# Fitting a nanobody to a strand-and-loop surface of PilZ

This site on the pilus assembly protein PilZ from Sulfitobacter posed a problem of mixed chemistry. Its strands presented leucines, an alanine and a phenylalanine, while the neighbouring loops set prolines among charged side chains. A binder had to cover nonpolar surface without stranding charges or backbone groups away from water and hydrogen-bond partners.

Target sequence: MATEHDGTPTPPEVSENATESARLPRTALLGVFGSSAAPSALILLPRGDTQTVSVGDTVAGGRVEAIGDDRVVLSRMGRQQILRLPAG

Starting nanobody sequence: EVQLVESGGGLVQPGGSLTLSCAASGFTFSDSFMAWYRQAPGKKRELVAGVLASGGTVYMDSVKGRFTISRDNAKNSVYLQMNSLRAEDTAVYYCAAVGYGDSEEVLDYWGQGTLVTVSS

All structures and binding outcomes here were computed by a model, and none was measured experimentally. Residues are numbered sequentially along each chain, not by an antibody scheme.

At the start, nanobody Phe33, Leu47 and Val98 gathered around target Leu30, whose backbone formed a hydrogen bond with nanobody Tyr37. Target Pro86 lay against nanobody Tyr37, Val98, Asp108 and Trp110, and nanobody Lys44 made a salt bridge with target Asp69. Each variant carried swaps in the binding loops (CDR1, CDR2 and CDR3) of the running best nanobody and was compared with it.

## 1. Phe33Leu/Glu104Gly

Phe33Leu/Glu104Gly far outperformed the start in silico and became the running best. In CDR1, Phe33 had touched target Leu30 and Leu44, whereas leucine kept only Leu30. In CDR3, Glu104 had lacked a steady partner, and glycine just grazed target Arg26. The nanobody shifted, and its Tyr100 gained packing against target Arg26 and Thr27 and a hydrogen bond to the Ala28 backbone. Less bulk or a more flexible loop may have allowed this, but neither swap was tested alone.

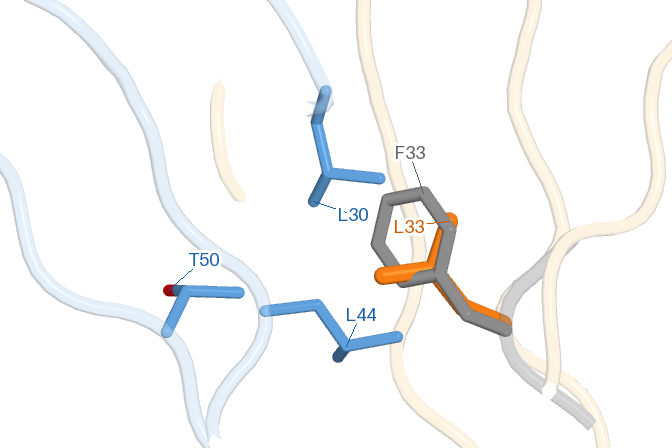
Phe33Leu is shown with the old side chain in gray, the new one in orange, and target Leu30, Leu44 and Thr50 in blue. In every panel, a dashed line is a polar contact in that particular model; some don't hold up in repeat predictions, and the text doesn't count them.

## 2. Tyr100Phe/Gly104Asp

The predicted effect of Tyr100Phe/Gly104Asp was strongly negative. Tyr100 had lain against target Arg26, Thr27, Leu44, Leu45 and Pro46, hydrogen bonding to the backbone of Ala28, Leu44 and Leu45. The model could not place the variant reliably. Phenylalanine kept the ring but lacked the hydroxyl, while aspartate added charge and restricted the loop, so either could have been responsible.

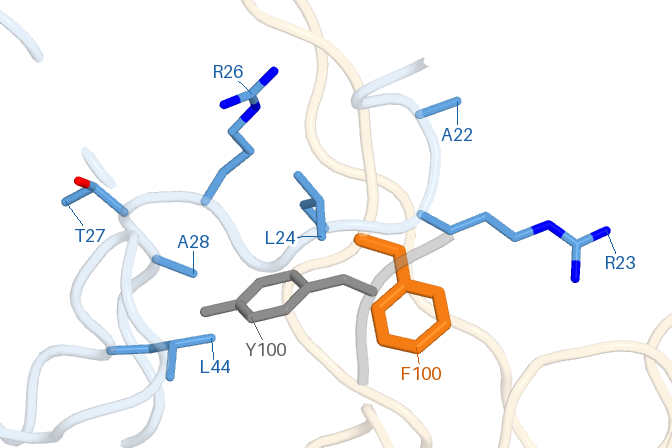
Tyr100Phe is shown near target Arg26, Thr27, Ala28 and Leu44.

## 3. Gly104Glu/Asp108Asn

Gly104Glu/Asp108Asn made the nanobody far less likely to bind, by the model. Asp108, late in CDR3, had rested on target Pro86 and hydrogen bonded to the Gly88 backbone. No dependable arrangement emerged after the swaps. Gly104 had made little contact, so its value may have lain in flexibility, although removing the charge at 108 could also explain the result.

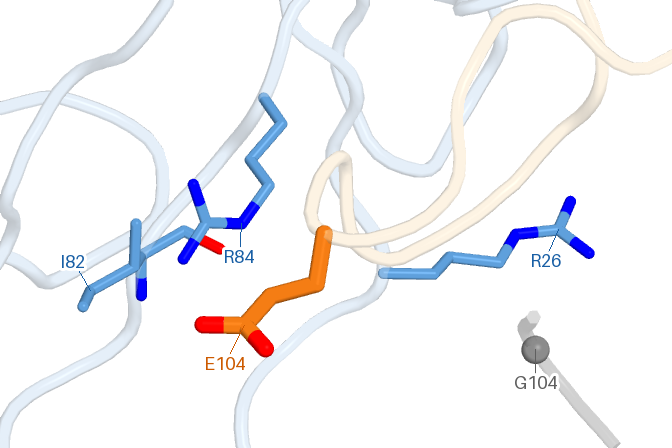
Gly104Glu is overlaid on the earlier design's pose, with target Arg26, Ile82 and Arg84.

## 4. Leu52Gln/Tyr100Asp

Leu52Gln/Tyr100Asp underperformed by a wide margin in silico, and its position on the target was uncertain. Leu52 in CDR2 had only brushed target Gly48, Asp49 and Thr50, whereas Tyr100 had been extensively engaged. Aspartate was therefore the likelier cause, being short and unable to donate side-chain hydrogen bonds to backbone carbonyls.

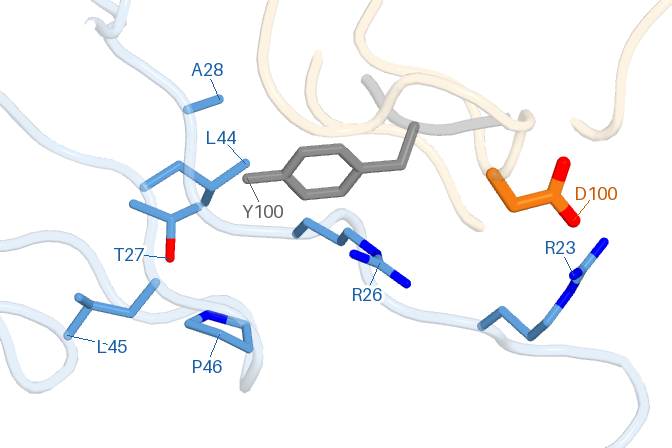
Tyr100Asp appears beside target Arg26, Ala28, Leu44, Leu45 and Pro46.

## 5. Tyr100Arg/Gly101Ser

With Tyr100Arg/Gly101Ser, the model judged binding much less likely and found no convincing complex. Gly101 in CDR3 had scarcely reached target Arg26. In this loop setting, arginine may not have replaced the tyrosine's packing, or serine may have hindered a turn that glycine permitted.

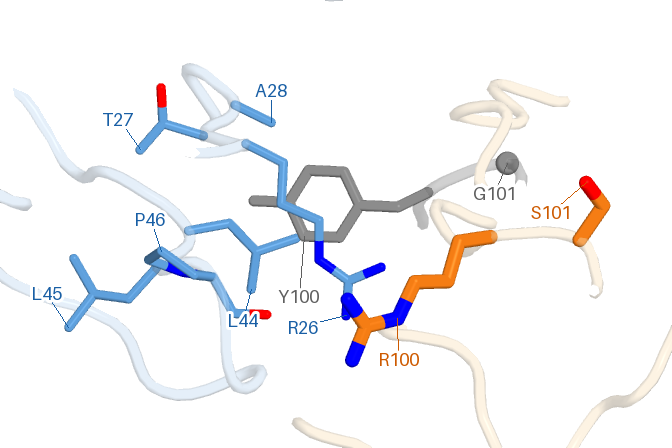
Tyr100Arg/Gly101Ser is laid onto the earlier design's pose, near target Arg26, Thr27, Leu44 and Pro46.

## 6. Asp31Ser/Tyr100Arg

Asp31Ser/Tyr100Arg had a large negative predicted effect, leaving no trustworthy interface. Asp31 in CDR1 had made no lasting contact with the target. Suspicion thus fell on exchanging the well-packed tyrosine for arginine in this version of CDR3, though an indirect role for Asp31 remained possible.

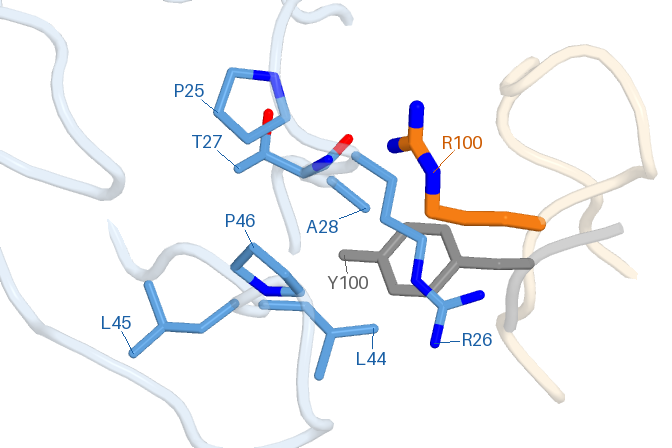
Tyr100Arg is superimposed on the earlier design's pose, with target Pro25 to Ala28 and Leu44 to Pro46.

## 7. Tyr100Arg/Ser103Leu

In silico, Tyr100Arg/Ser103Leu fell far below the running best and could not be positioned with confidence. Ser103 in CDR3 had only skimmed target Arg23, so little direct contact was at stake there. Arg100 had now fared poorly beside three different swaps, suggesting that it did not suit the surrounding sequence as it then stood.

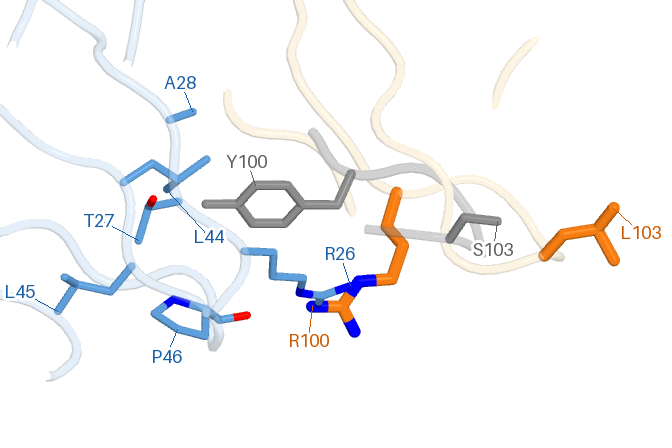
Tyr100Arg/Ser103Leu is set on the earlier design's pose, beside target Arg26, Ala28, Leu44 and Pro46.

## 8. Val98Tyr/Gly99Thr

Val98Tyr/Gly99Thr was more likely to bind, by the model, and both CDR3 swaps were carried forward. In the running best, Val98 had touched only target Leu30, but tyrosine reached Pro86 as well. Position 99 had no steady target contact before or after. An aromatic ring spanning leucine and proline was a plausible benefit, although threonine may have helped shape the loop.

Elsewhere, nanobody Arg45 gained a hydrogen bond to the target Pro86 backbone, while target Arg26 gained a backbone hydrogen bond with nanobody Gly104 and packing from Val106. Nanobody Leu47 left target Leu30, and Tyr100 lost its contact with target Thr27 and its bond to Ala28.

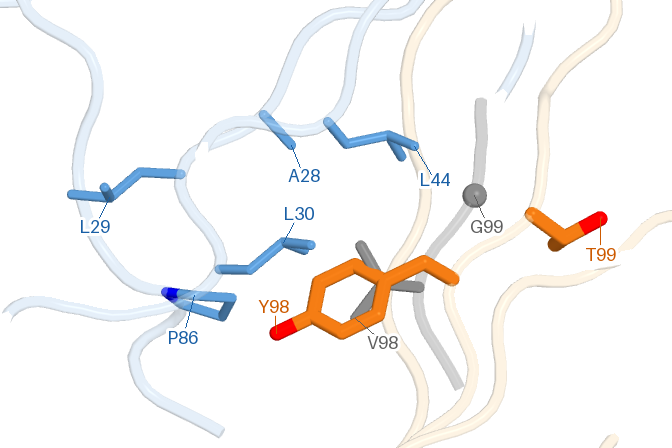
Val98Tyr/Gly99Thr is shown with target Ala28, Leu29, Leu30, Leu44 and Pro86.

## 9. Leu33Asn/Tyr100Asp

For Leu33Asn/Tyr100Asp, the predicted effect was sharply negative, with no reliable binding geometry. Leu33 had covered target Leu30, and Tyr100 by now leaned only on target Arg26. Both were replaced by small polar side chains, which presumably offered too little nonpolar surface and were costly to remove from water.

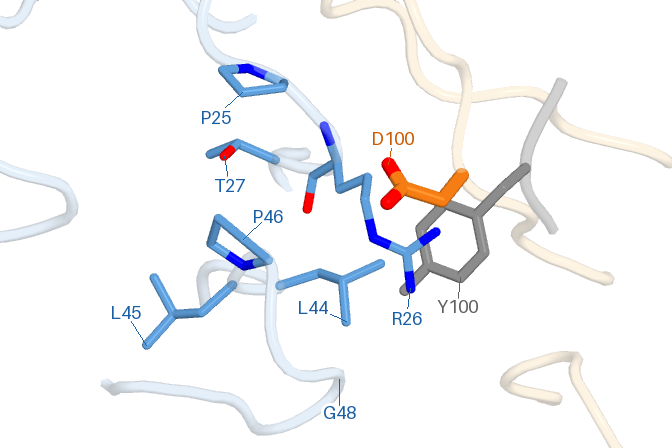
Tyr100Asp is overlaid on the earlier design's pose, near target Arg26, Leu44, Pro46 and Gly48.

## 10. Leu33Ile/Val106Ala

Leu33Ile/Val106Ala greatly underperformed in silico, and the model settled on no clear placement. Val106 in CDR3 had nestled among target Arg26, Thr27, Ala28 and Leu44, a space that alanine probably underfilled. Isoleucine moved the branch point of the side chain facing target Leu30. Keeping both positions nonpolar was not enough.

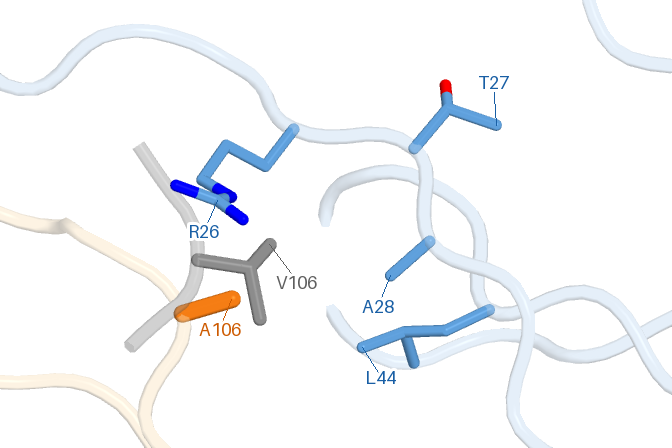
Val106Ala is shown among target Arg26, Thr27, Ala28 and Leu44.

## 11. Val106Glu/Asp108Gly

The model rated Val106Glu/Asp108Gly far less likely to bind. Glu106 kept target Arg26 but lost Thr27, Ala28 and Leu44, and Gly108 only grazed target Pro86 and Ala87. The nanobody moved, separating its Leu33 from target Leu30 and losing Lys44's packing on target Asp69 and Arg45's bond to target Pro86.

New contacts, from nanobody Leu47 to target Leu30 and from Tyr98 to target Ala28 and the Leu29 backbone, did not compensate. A carboxylate probably suited the valine's largely nonpolar niche poorly, and glycine had no side chain to pack.

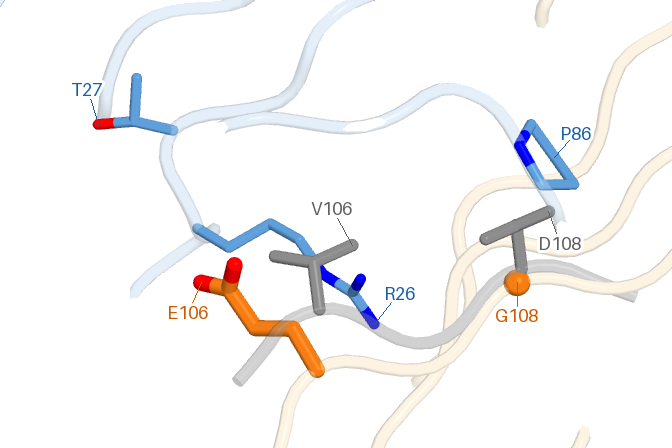
Val106Glu/Asp108Gly is shown with the old binder laid onto the new pose, beside target Arg26, Thr27 and Pro86.

## 12. Leu33Ser/Val106Leu

A strongly negative predicted effect followed Leu33Ser/Val106Leu, and no credible complex was obtained. Serine withdrew nonpolar bulk from target Leu30, while leucine may have been too long for the space beside target Ala28 and Leu44. Their separate costs could not be resolved.

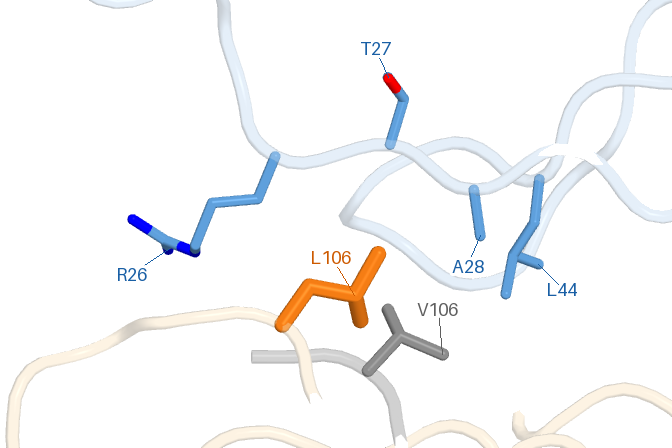
Val106Leu appears with target Arg26, Thr27, Ala28 and Leu44.

## 13. Val58Ile/Tyr100Arg

Val58Ile/Tyr100Arg outperformed the running best in silico and replaced it. In CDR2, Ile58 kept valine's contact with target Leu42 and extended to Thr50. Where Tyr100 had merely leaned on target Arg26, arginine hydrogen bonded to the backbone of Arg26, Leu45 and Pro46 and lay against Pro46. Target Pro25 gained packing from nanobody Glu105 and a backbone bond with Val106, while Gly104 lost its bond to target Arg26.

Arginine's long, donor-rich side chain is well suited to backbone carbonyls, yet it had fared badly in variants 5 to 7. The arrival of Tyr98 and Thr99 may have rearranged the loop to accommodate it, or Ile58 may have supplied the gain.

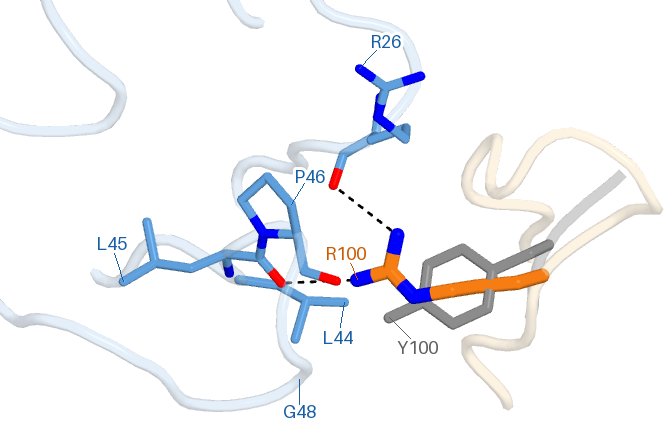
Tyr100Arg is shown with target Arg26, Leu44, Leu45, Pro46 and Gly48.

## 14. Ser103Pro/Glu105Arg

Ser103Pro/Glu105Arg left binding much less likely, by the model, and the interface undefined. In CDR3, Ser103 had lightly touched target Arg26, and Glu105 had rested against Pro25. Proline may have distorted the loop, or reversing the charge at 105 may have caused repulsion near target Arg26.

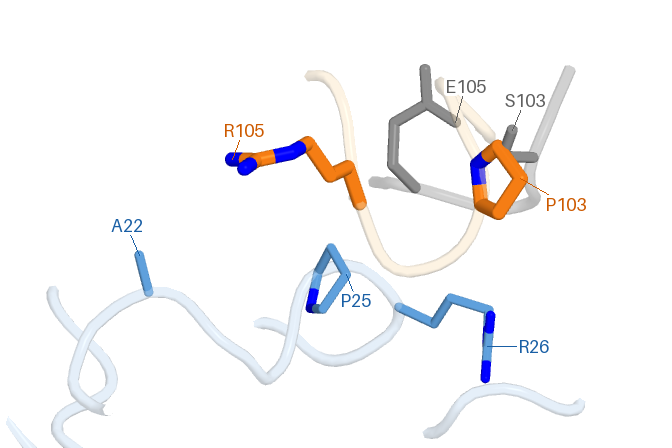
Ser103Pro/Glu105Arg is placed on the earlier design's pose, with target Ala22, Pro25 and Arg26.

## 15. Tyr98Pro/Val106Asn

Tyr98Pro/Val106Asn underperformed severely in silico, yielding no dependable structure for the complex. Proline removed the ring that had spanned target Leu30 and Pro86, and it also constrained the backbone. Asparagine put a polar amide where valine had met target Ala28 and Leu44. Either change could have undone the nonpolar packing.

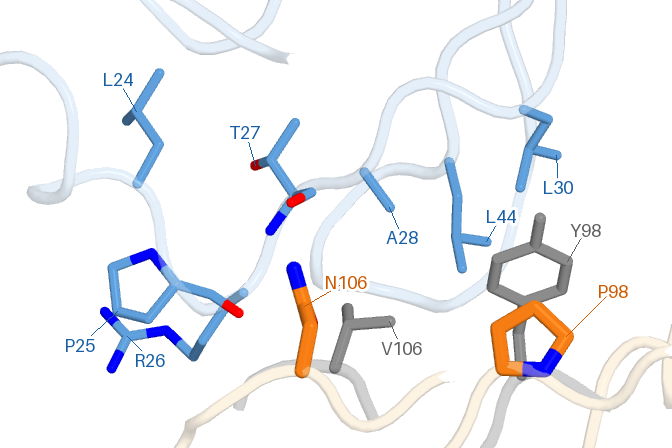
Tyr98Pro/Val106Asn is overlaid on the earlier design's pose, near target Pro25, Ala28, Leu30 and Leu44.

## 16. Glu105Leu/Asp108Ile

The predicted effect of Glu105Leu/Asp108Ile was large and negative. Leu105 kept target Pro25 and added Arg23 and Leu24, while Ile108 kept target Pro86 and added Leu24. However, the nanobody shifted. Its Arg45 traded hydrogen bonds to the target Pro86 and Ala87 backbone for contact with Gly88, and its Tyr98 left target Pro86 for Leu44. The added nonpolar contacts apparently came at the expense of more useful ones.

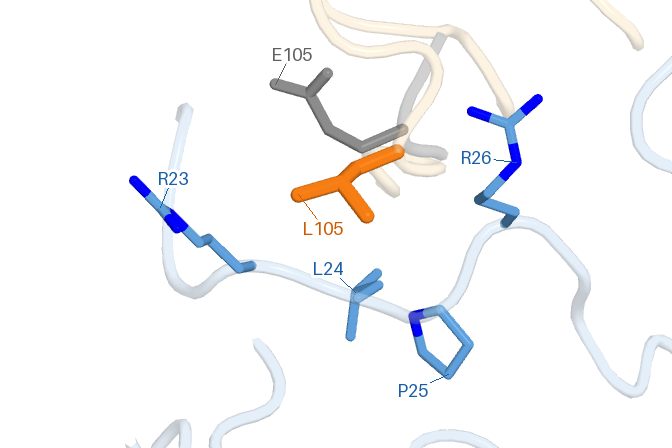
Glu105Leu is shown with the old binder superimposed on the new pose, beside target Arg23, Leu24, Pro25 and Arg26.

## 17. Leu33Met/Gly104Tyr

Leu33Met/Gly104Tyr underperformed the running best in silico. Methionine pressed against target Leu30 and Leu44, which Leu33 by now only brushed, but Tyr104 merely skimmed the target between Glu20 and Arg26. Nanobody Arg100 lost its bond to the target Arg26 backbone and came against that residue, bringing like charges close.

Nanobody Gly101 gained a hydrogen bond to target Arg26, but Lys44 and Leu52 lost their packing on target Asp69 and Thr50, respectively. These losses and the repulsion probably outweighed the gains.

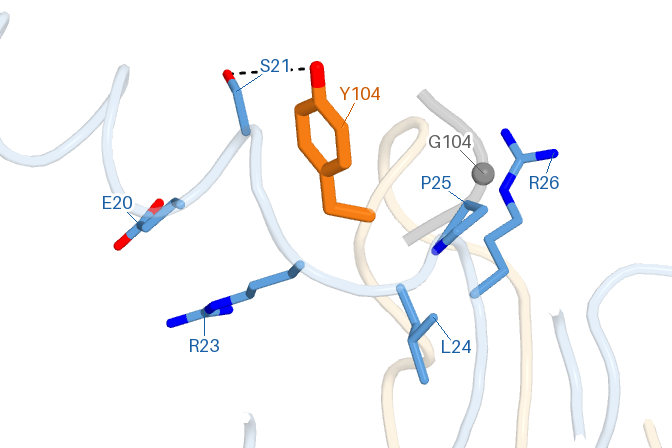
Gly104Tyr is shown with the old binder laid onto the new pose, near target Glu20, Ser21 and Arg23 to Arg26.

## What the predictions favored

Variant 13 was the overall best and far outperformed the start in silico, with a confidently modelled interface. It carried Phe33Leu/Val58Ile/Val98Tyr/Gly99Thr/Tyr100Arg/Glu104Gly.

Final nanobody sequence: EVQLVESGGGLVQPGGSLTLSCAASGFTFSDSLMAWYRQAPGKKRELVAGVLASGGTIYMDSVKGRFTISRDNAKNSVYLQMNSLRAEDTAVYYCAAYTRGDSGEVLDYWGQGTLVTVSS

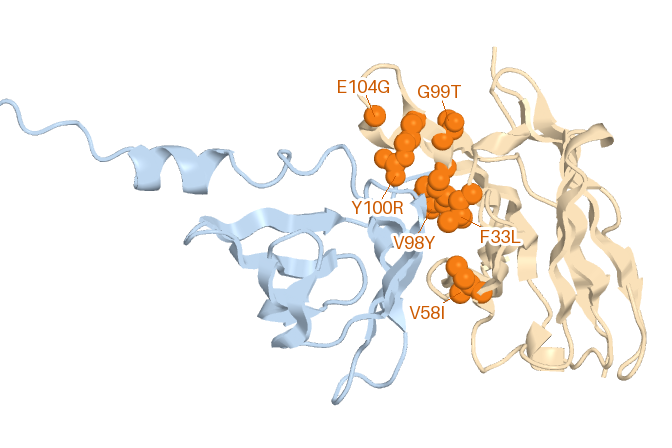
The whole final complex is shown with the target in pale blue, the binder in pale orange and side chains that differ from the start as orange spheres.

The predictions favored fitted nonpolar side chains bordered by hydrogen bonds to the target backbone. On the nanobody, this meant an aromatic ring at 98 across target Leu30 and Pro86, a compact valine at 106 against target Ala28 and Leu44, and isoleucine at 58 on target Leu42 and Thr50. Position 100 favored a long hydrogen-bond donor, with arginine succeeding only alongside Ile58, Tyr98 and Thr99. In the framework, Tyr37 and Arg45 bonded to the target backbone, Lys44 paired with target Asp69, Met60 met target Phe33, and Trp110 covered target Pro86.

Because swaps came in pairs, the cautions for single positions remained inferences. The predictions favored keeping nanobody Leu33, a flexible Gly104, and the acidic Glu105 and Asp108. They disfavored small polar residues at 33, aspartate at 100, prolines at 98 or 103, changes of size or polarity at 106, and extra hydrophobic contact that displaced hydrogen bonds to the target backbone.